The target is a DUF2513 domain-containing protein from Clostridia.

Target sequence: MNVNEKIISTKTELLETIKQGVNILDYIKDERDIDFVTNAIVIEKNDEDSYYEETAEIVFKSILYYVLFTDGETKTLNRCKEIAKYGINGIDGINKIRDLVANEERANILFKPVEIASEATAKAVFEKLNERLSKI

Starting minibinder sequence: LSLRDLEMVVRLAKRGKIDRIEAYEKGEDTGWSLPSSVTNVDELVKVLTERVEKLEKILEKKKKEDAAAKKKNN

Modelled complex:
Amino acid sequence: MNVNEKIISTKTELLETIKQGVNILDYIKDERDIDFVTNAIVIEKNDEDSYYEETAEIVFKSILYYVLFTDGETKTLNRCKEIAKYGINGIDGINKIRDLVANEERANILFKPVEIASEATAKAVFEKLNERLSKI
Amino acid sequence: LSLRDLEMVVRLAKRGKIDRIEAYEKGEDTGWSLPSSVTNVDELVKVLTERVEKLEKILEKKKKEDAAAKKKNN
């Protein structure tokens, strides 16, 4: 991922760039950059609970596609975090996210696994996602 | 969406369907999402699985073409 002529290729480098106040969404050029950003933020080396973590990653990717490719949206990482926080408010908040992402085809497809799961599972996925987003 | 993304969606959706059925059987399913989206799970999985299979065939064909080209150049 290229940020102001600097190649960002590790989680540590990405997190440092975010801490400097850079809106990393401005530098996403393709799906490879999207995959890098979502993996670096959500996936942790020591987490053995792959289902919840992978589902959280694909939910964040859903939100990222929605924000990046929906006209009129604020294309910022903070906007992505704000949307993900709706999921802390329980099922009504999660349904609000579903209704937003349904307007972008790729985001809609990526949201289906959490939409299909049980209420308890969906809540746990959003708890995981928001825990990871709280670190950035 | 990449082939990897589609494969993840199919795998995670299948796991989520099982989780939802188990919750329903325990009397814990409130129908929180939408009844229609739950009843369409099998159709979603079918459509995405077909798309994955098509992409896999395209990639396998390209892999064979690239391998043949390398053999010819060596």

Every structure and outcome described here comes from computational prediction rather than measurement.

## Candidate 1: position 23

Swapping alanine 23 to serine, in the binder's first helix, leaves the ranking about the same. Either side chain only grazes the target's Ser118, and the added hydroxyl finds no steady hydrogen bond to the target. The starting sequence remains the working design.

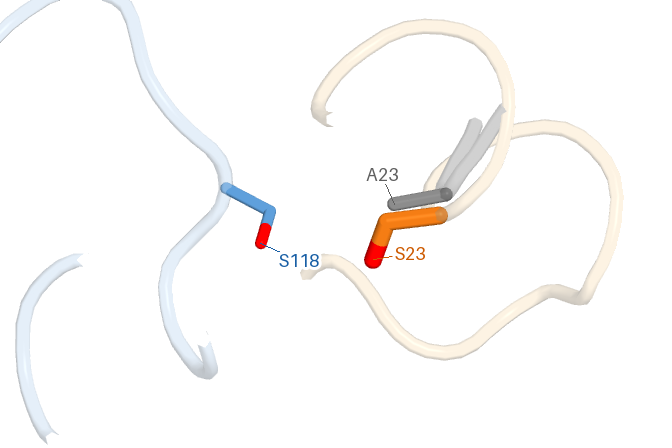
Alanine 23 to serine beside target Ser118, with the old side chain gray, the new one orange and the target blue. Only one of the repeated predictions is pictured each time, with dashes for its possible hydrogen bonds; the text counts only contacts that most of the models share.

## Candidate 2: position 16

Glycine 16 to alanine, in the first helix, ranks better. Glycine makes only glancing contact, whereas alanine's methyl group rests against the target's Pro113, Ile116 and Ala117. Nearby, binder Met8 gains contact with target Ile58, and binder Ala13 leaves Pro113. The methyl probably fills a small hydrophobic gap, and alanine also favors a helix more than glycine does. This becomes the working design.

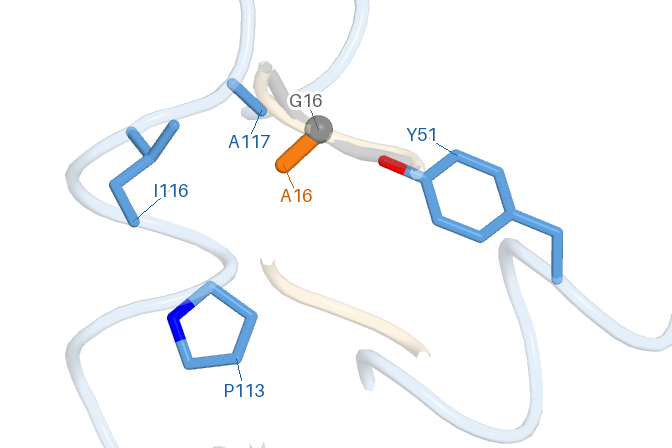
Glycine 16 to alanine, with target Tyr51, Pro113, Ile116 and Ala117.

## Candidate 3: position 44

With leucine 44 to lysine, in the second helix, predicted affinity is far higher. Leucine lies against the target's Lys112, but the new lysine has no lasting target contact. Other contacts shift both ways: binder Ala13 regains target Pro113 as binder Ala16 loses it, and binder Val41 leaves target Ile116. These changes do not explain so large a gain. Lys44 is carried forward.

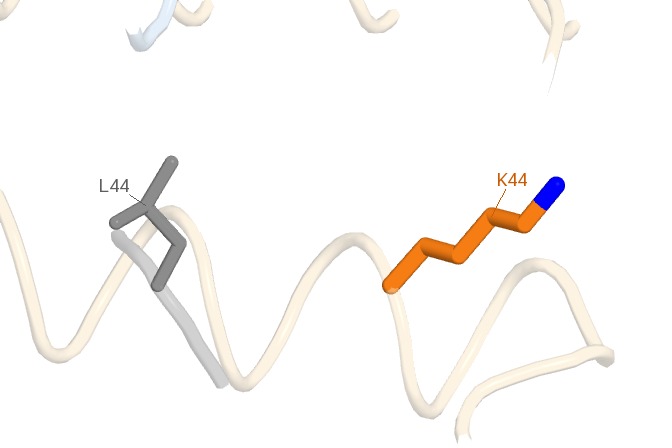
Leucine 44 to lysine, with the old binder laid onto the new pose and no target residue near enough to draw.

## Candidate 4: positions 3, 8 and 44

This candidate combines leucine 3 to glutamate, methionine 8 to lysine and lysine 44 back to leucine, and it is superior by the score. In the first helix, Met8 lies against the target's Glu54 and Ile58. Lys8 keeps the Ile58 contact and adds a salt bridge to target Glu57. Lysine suits such a site, since its hydrocarbon stem can cover a nonpolar neighbor while its charged tip reaches an acid.

Positions 3 and 44 have no steady partner on the target before or after. Elsewhere, binder Thr30 and Trp32 gain packing against target Glu119 and Ser118 respectively, while binder Asp19 loses its hydrogen bonds to target Ser118 and Thr121. The salt bridge is a plausible source of the gain, but no swap is tested alone. All three enter the working design.

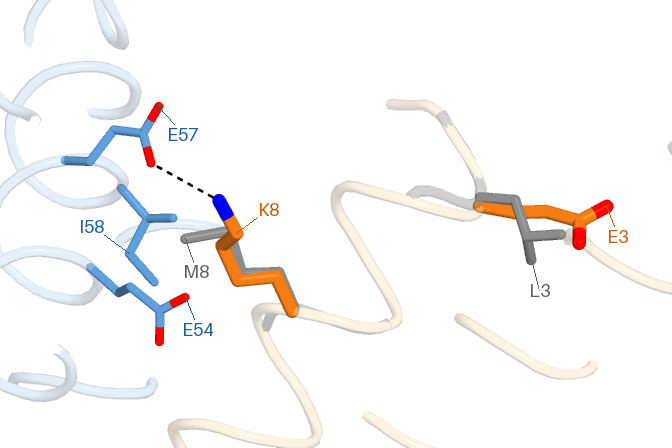
Methionine 8 to lysine and leucine 3 to glutamate, with target Glu54, Glu57 and Ile58.

## Candidate 5: position 6

Leucine 6 to glutamate, in the first helix, ranks worse. Leucine brushes the target's Ile109, and glutamate loses even that. Binder Ser33 also stops resting on target Glu115, and new contacts, including a salt bridge from binder Lys62 to target Glu105, do not compensate. A charge may be unwelcome beside this hydrophobic patch, or may disturb the binder's own packing. Leu6 stays.

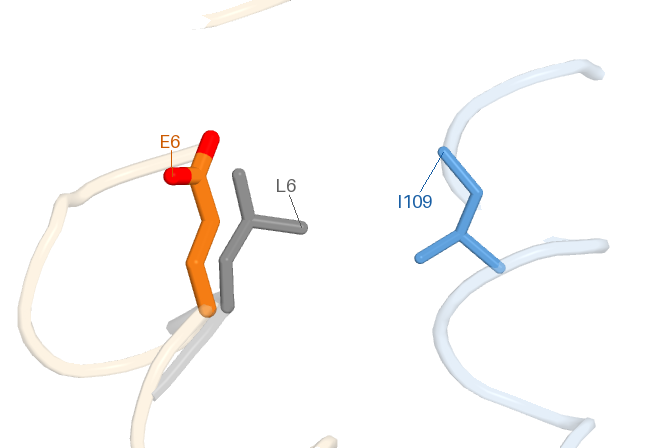
Leucine 6 to glutamate near target Ile109.

## Candidate 6: position 11

Predicted affinity hardly moves with arginine 11 to glutamate, in the first helix. The swap replaces a salt bridge to the target's Glu54 with neighboring negative charges, which would ordinarily be costly. However, binder Lys8 switches from target Glu57 to Glu54, possibly cushioning the repulsion. The working design keeps Arg11.

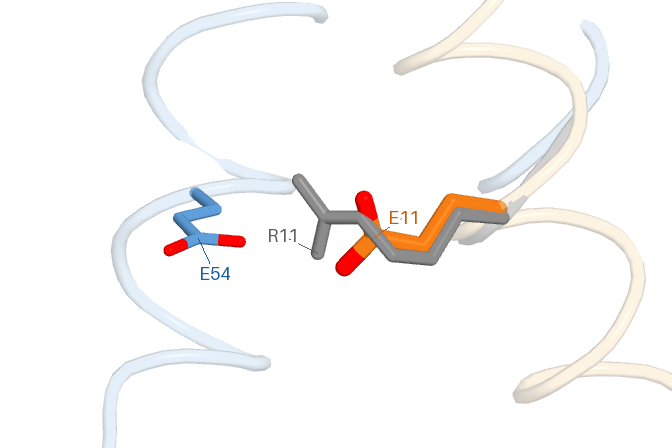
Arginine 11 to glutamate beside target Glu54.

## Candidate 7: position 20

Arginine 20 to lysine, in the first helix, is inferior by the score. Arginine hydrogen-bonds to the backbone of the target's Ile116 and Ala117 and lies along Ala117 and Ser118. Lysine retains only the packing against Ala117. Binder Asp19 recovers its hydrogen bonds, but binder Thr30 and Trp32 lose some packing. Since the charge is unchanged, the site seems to need arginine's broad guanidinium group, which can bridge neighboring backbone carbonyls. Arg20 is retained.

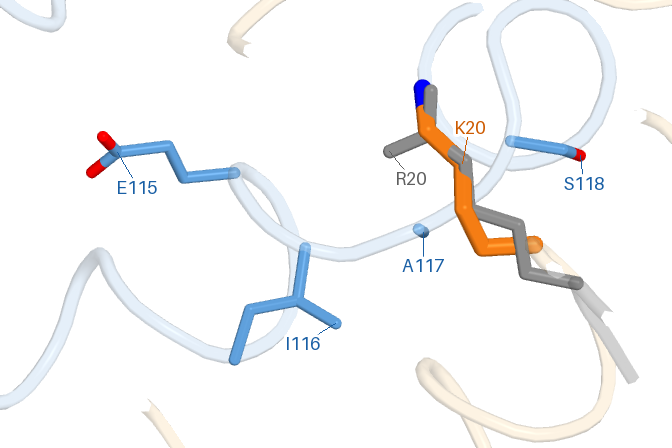
Arginine 20 to lysine, with target Glu115, Ile116, Ala117 and Ser118.

## Candidate 8: position 1

At the binder's N-terminus, leucine 1 to methionine ranks about level. Methionine keeps the backbone hydrogen bond to the target's Glu31 and still nestles among its Arg106, Ile109 and Leu110. Only the contact with target Tyr65 goes, apparently at little cost. The working design is unchanged.

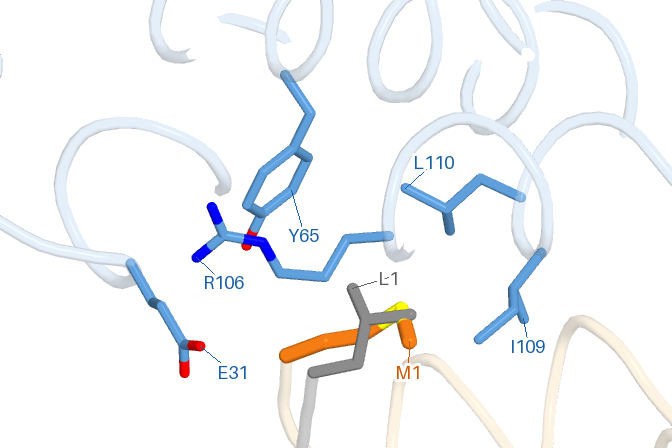
Leucine 1 to methionine among target Glu31, Tyr65, Arg106, Ile109 and Leu110.

## Candidate 9: positions 16, 48 and 51

Together, alanine 16 to arginine, leucine 48 to glutamine and arginine 51 to isoleucine give lower predicted affinity. Arg16 gives up the target's Ile116, reaches its Thr121, and hydrogen-bonds to its Thr55 and the backbone of its Tyr51. Binder Leu12 meanwhile loses Tyr51. In the second helix, Gln48 turns a faint contact with Ile116 into a hydrogen bond to its backbone, and Ile51 leans on Ile116 as arginine does.

Added hydrogen bonds need not improve a design. Arginine may crowd a site suited to alanine, though the loss cannot be assigned to one swap. None is kept.

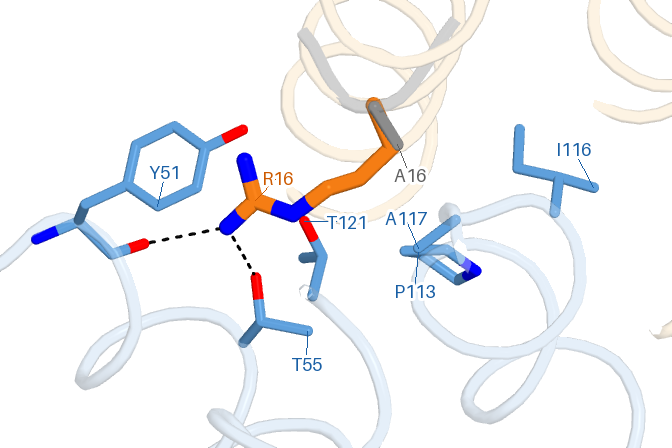
Alanine 16 to arginine, with target Tyr51, Thr55, Ile116, Ala117 and Thr121.

## Candidate 10: position 52

Valine 52 to phenylalanine, in the second helix, makes no clear difference to the ranking. Both residues merely skim the target's Ile116, so the large ring adds little to the interface. Val52 stays.

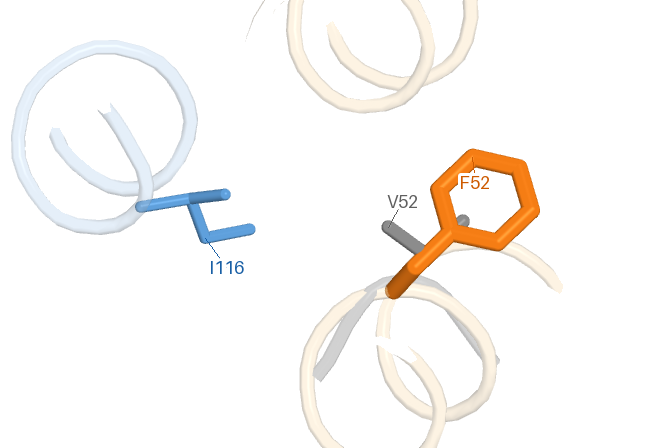
Valine 52 to phenylalanine near target Ile116.

## Candidate 11: positions 9, 15 and 20

The first helix takes valine 9 to arginine, arginine 15 to phenylalanine and arginine 20 to tyrosine, and the result ranks far worse. Valine sits on the target's Leu110 and Pro113. Arg9 also reaches target Ile58 and Ile109, hydrogen-bonding to the latter's backbone, but it brings a charge into nonpolar surroundings. Binder Leu12 and Ala13 both lose Pro113.

Phe15 keeps the contact with target Tyr51. Tyr20 covers target Ile116, Ala117 and Ser118 without arginine's hydrogen bonds to the backbone, a loss also seen with lysine. That loss and the disturbed hydrophobic patch probably both contribute, but their shares cannot be separated. The candidate is dropped.

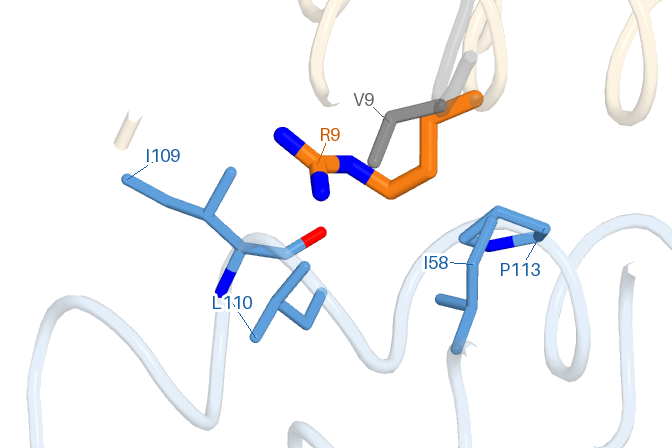
Valine 9 to arginine among target Ile58, Ile109, Leu110 and Pro113.

## Candidate 12: position 43

With glutamate 43 to serine, in the second helix, predicted affinity is essentially unchanged. Neither residue holds a contact with the target, which fits the neutral result. The working design keeps Glu43.

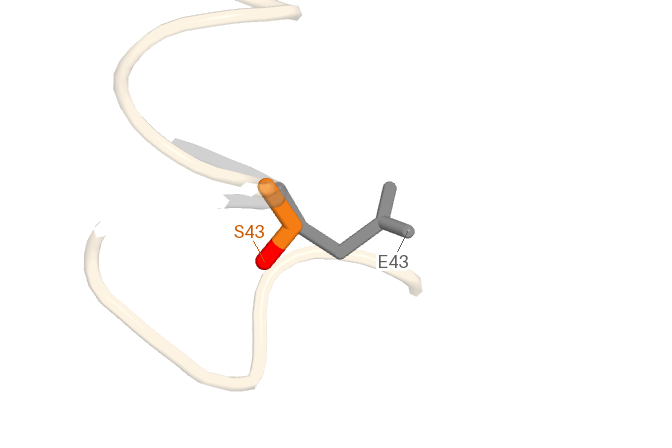
Glutamate 43 to serine, with no target residue close enough to draw.

## Candidate 13: position 48

Leucine 48 to phenylalanine, in the second helix, lowers predicted affinity. The ring presses against the target's Ile116, which leucine scarcely reaches, and binder Asp19 regains its hydrogen bonds. In the binder's loop, however, Trp32 loses packing against target Ser118, and Ser33 against target Glu115. The extra bulk may shift how that loop sits. Leu48 is retained.

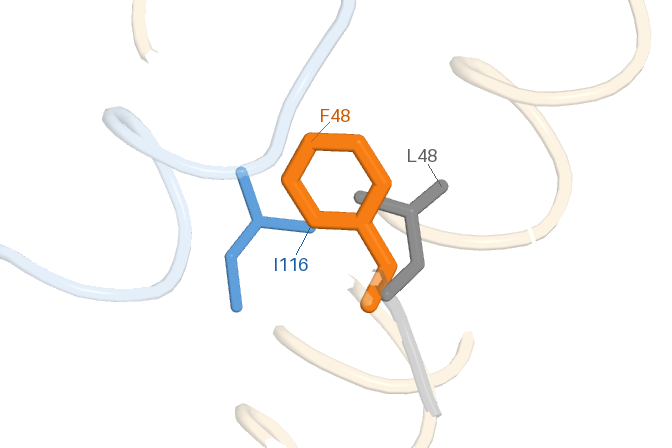
Leucine 48 to phenylalanine beside target Ile116.

## Candidate 14: position 17

Lysine 17 to arginine, in the first helix, is about equal by the score. The charge is conserved, and each side chain makes only passing contact with the target's Ile116. The swap is not carried forward.

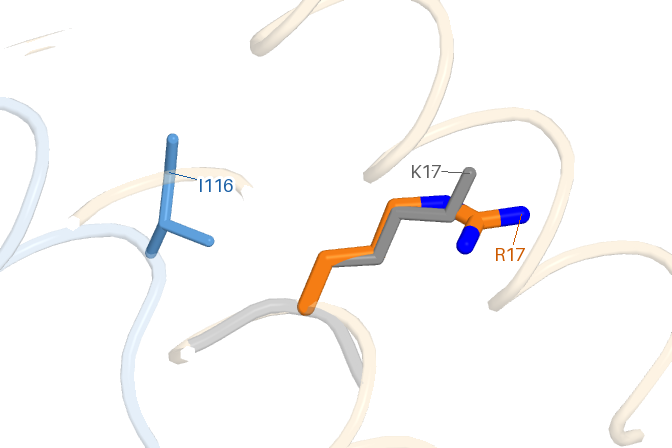
Lysine 17 to arginine near target Ile116.

## Candidate 15: position 2

The ranking holds steady with serine 2 to arginine, in the N-terminal loop. Serine grazes the target's Glu31, while arginine forms a salt bridge with its Asp35. An ion pair near a chain end may gain little once lost hydration and flexibility are paid for. Ser2 stays.

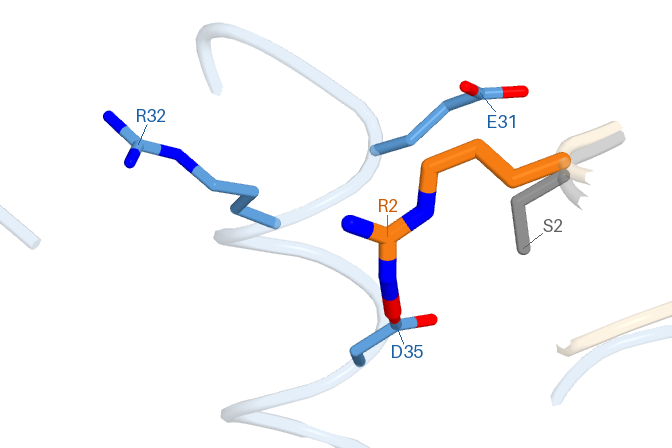
Serine 2 to arginine, with target Glu31, Arg32 and Asp35.

## Candidate 16: position 9

Valine 9 to glycine, in the first helix, ranks about the same. Valine's packing against the target's Leu110 and Pro113 gives way to faint contact with its Ile58 and Pro113. Binder Lys8 loses Ile58 and binder Leu12 loses Pro113, although binder Leu55 now reaches Pro113. That may compensate, but the contacts do not fully explain the tolerance. The working design keeps Val9.

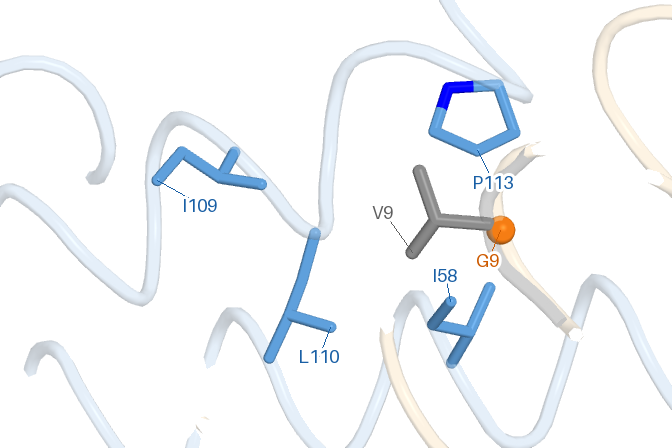
Valine 9 to glycine, with target Ile58, Ile109, Leu110 and Pro113.

## Candidate 17: positions 5, 16 and 29

Combining aspartate 5 to arginine, alanine 16 to leucine and aspartate 29 to asparagine ranks worse. In the first helix, Asp5 pairs with the target's Lys61 while lying near its acidic Glu31 and Asp35. Arg5 reverses this, pairing with the acids but facing the lysine, and binder Leu1 loses its backbone hydrogen bond to Glu31.

Leu16 trades target Ile116 for Tyr51 and Pro113, and binder Ala13 loses Pro113. In the loop, Asn29 gives up a slight contact with target Ser118. Crowding at position 16 is again plausible, but so is disruption at the N-terminus. None of the swaps is kept.

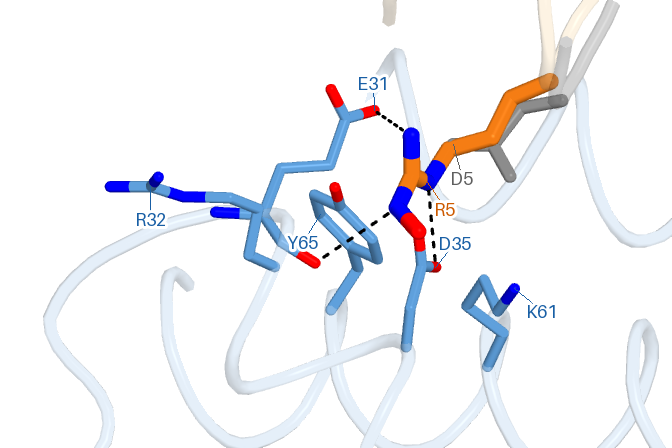
Aspartate 5 to arginine, with target Glu31, Arg32, Asp35, Lys61 and Tyr65.

## The final design

Candidate 4 is the best overall and ranks far better than the start, with a confidently predicted interface. Its net swaps are leucine 3 to glutamate, methionine 8 to lysine and glycine 16 to alanine.

Final sequence: LSERDLEKVVRLAKRAKIDRIEAYEKGEDTGWSLPSSVTNVDELVKVLTERVEKLEKILEKKKKEDAAAKKKNN

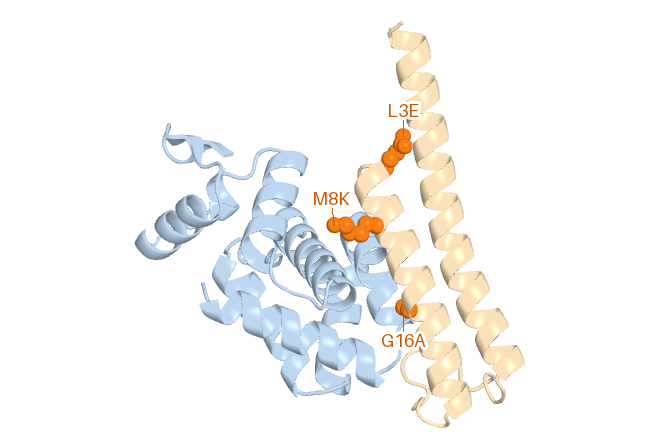
The final complex, with the target pale blue, the binder pale orange and the side chains that differ from the start as orange spheres.

## What this target wants

The predictions favor a first helix that lays nonpolar side chains, centered on Leu12, against the target's Tyr51, Ile58 and Pro113. Single swaps support alanine over glycine at position 16, beside target Ile116 and Ala117, and arginine over lysine at position 20, where it hydrogen-bonds to their backbone. Lys8, paired with target Glu57, is favored together with Glu3. Lysine at position 44 brings a large, unexplained predicted gain, yet the best design does without it.

In the models, binder Leu1 covers target Ile109 and Leu110, and methionine serves about as well. The binder's loop supplies Thr30, Ser33 and an aromatic Trp32 against target Ile91 and Ile94, and its second helix adds Arg51, Leu55 and Ile58, though none of these is tested alone. Binder positions 2, 11, 17, 23, 43 and 52 tolerate the swaps tried, and position 9 tolerates glycine.

The predictions disfavor glutamate at position 6, phenylalanine at 48 and the loss of Arg20's hydrogen bonds. Less certainly, because the evidence comes from combined swaps, they also disfavor bulky residues at 16 and arginine at 5 or 9.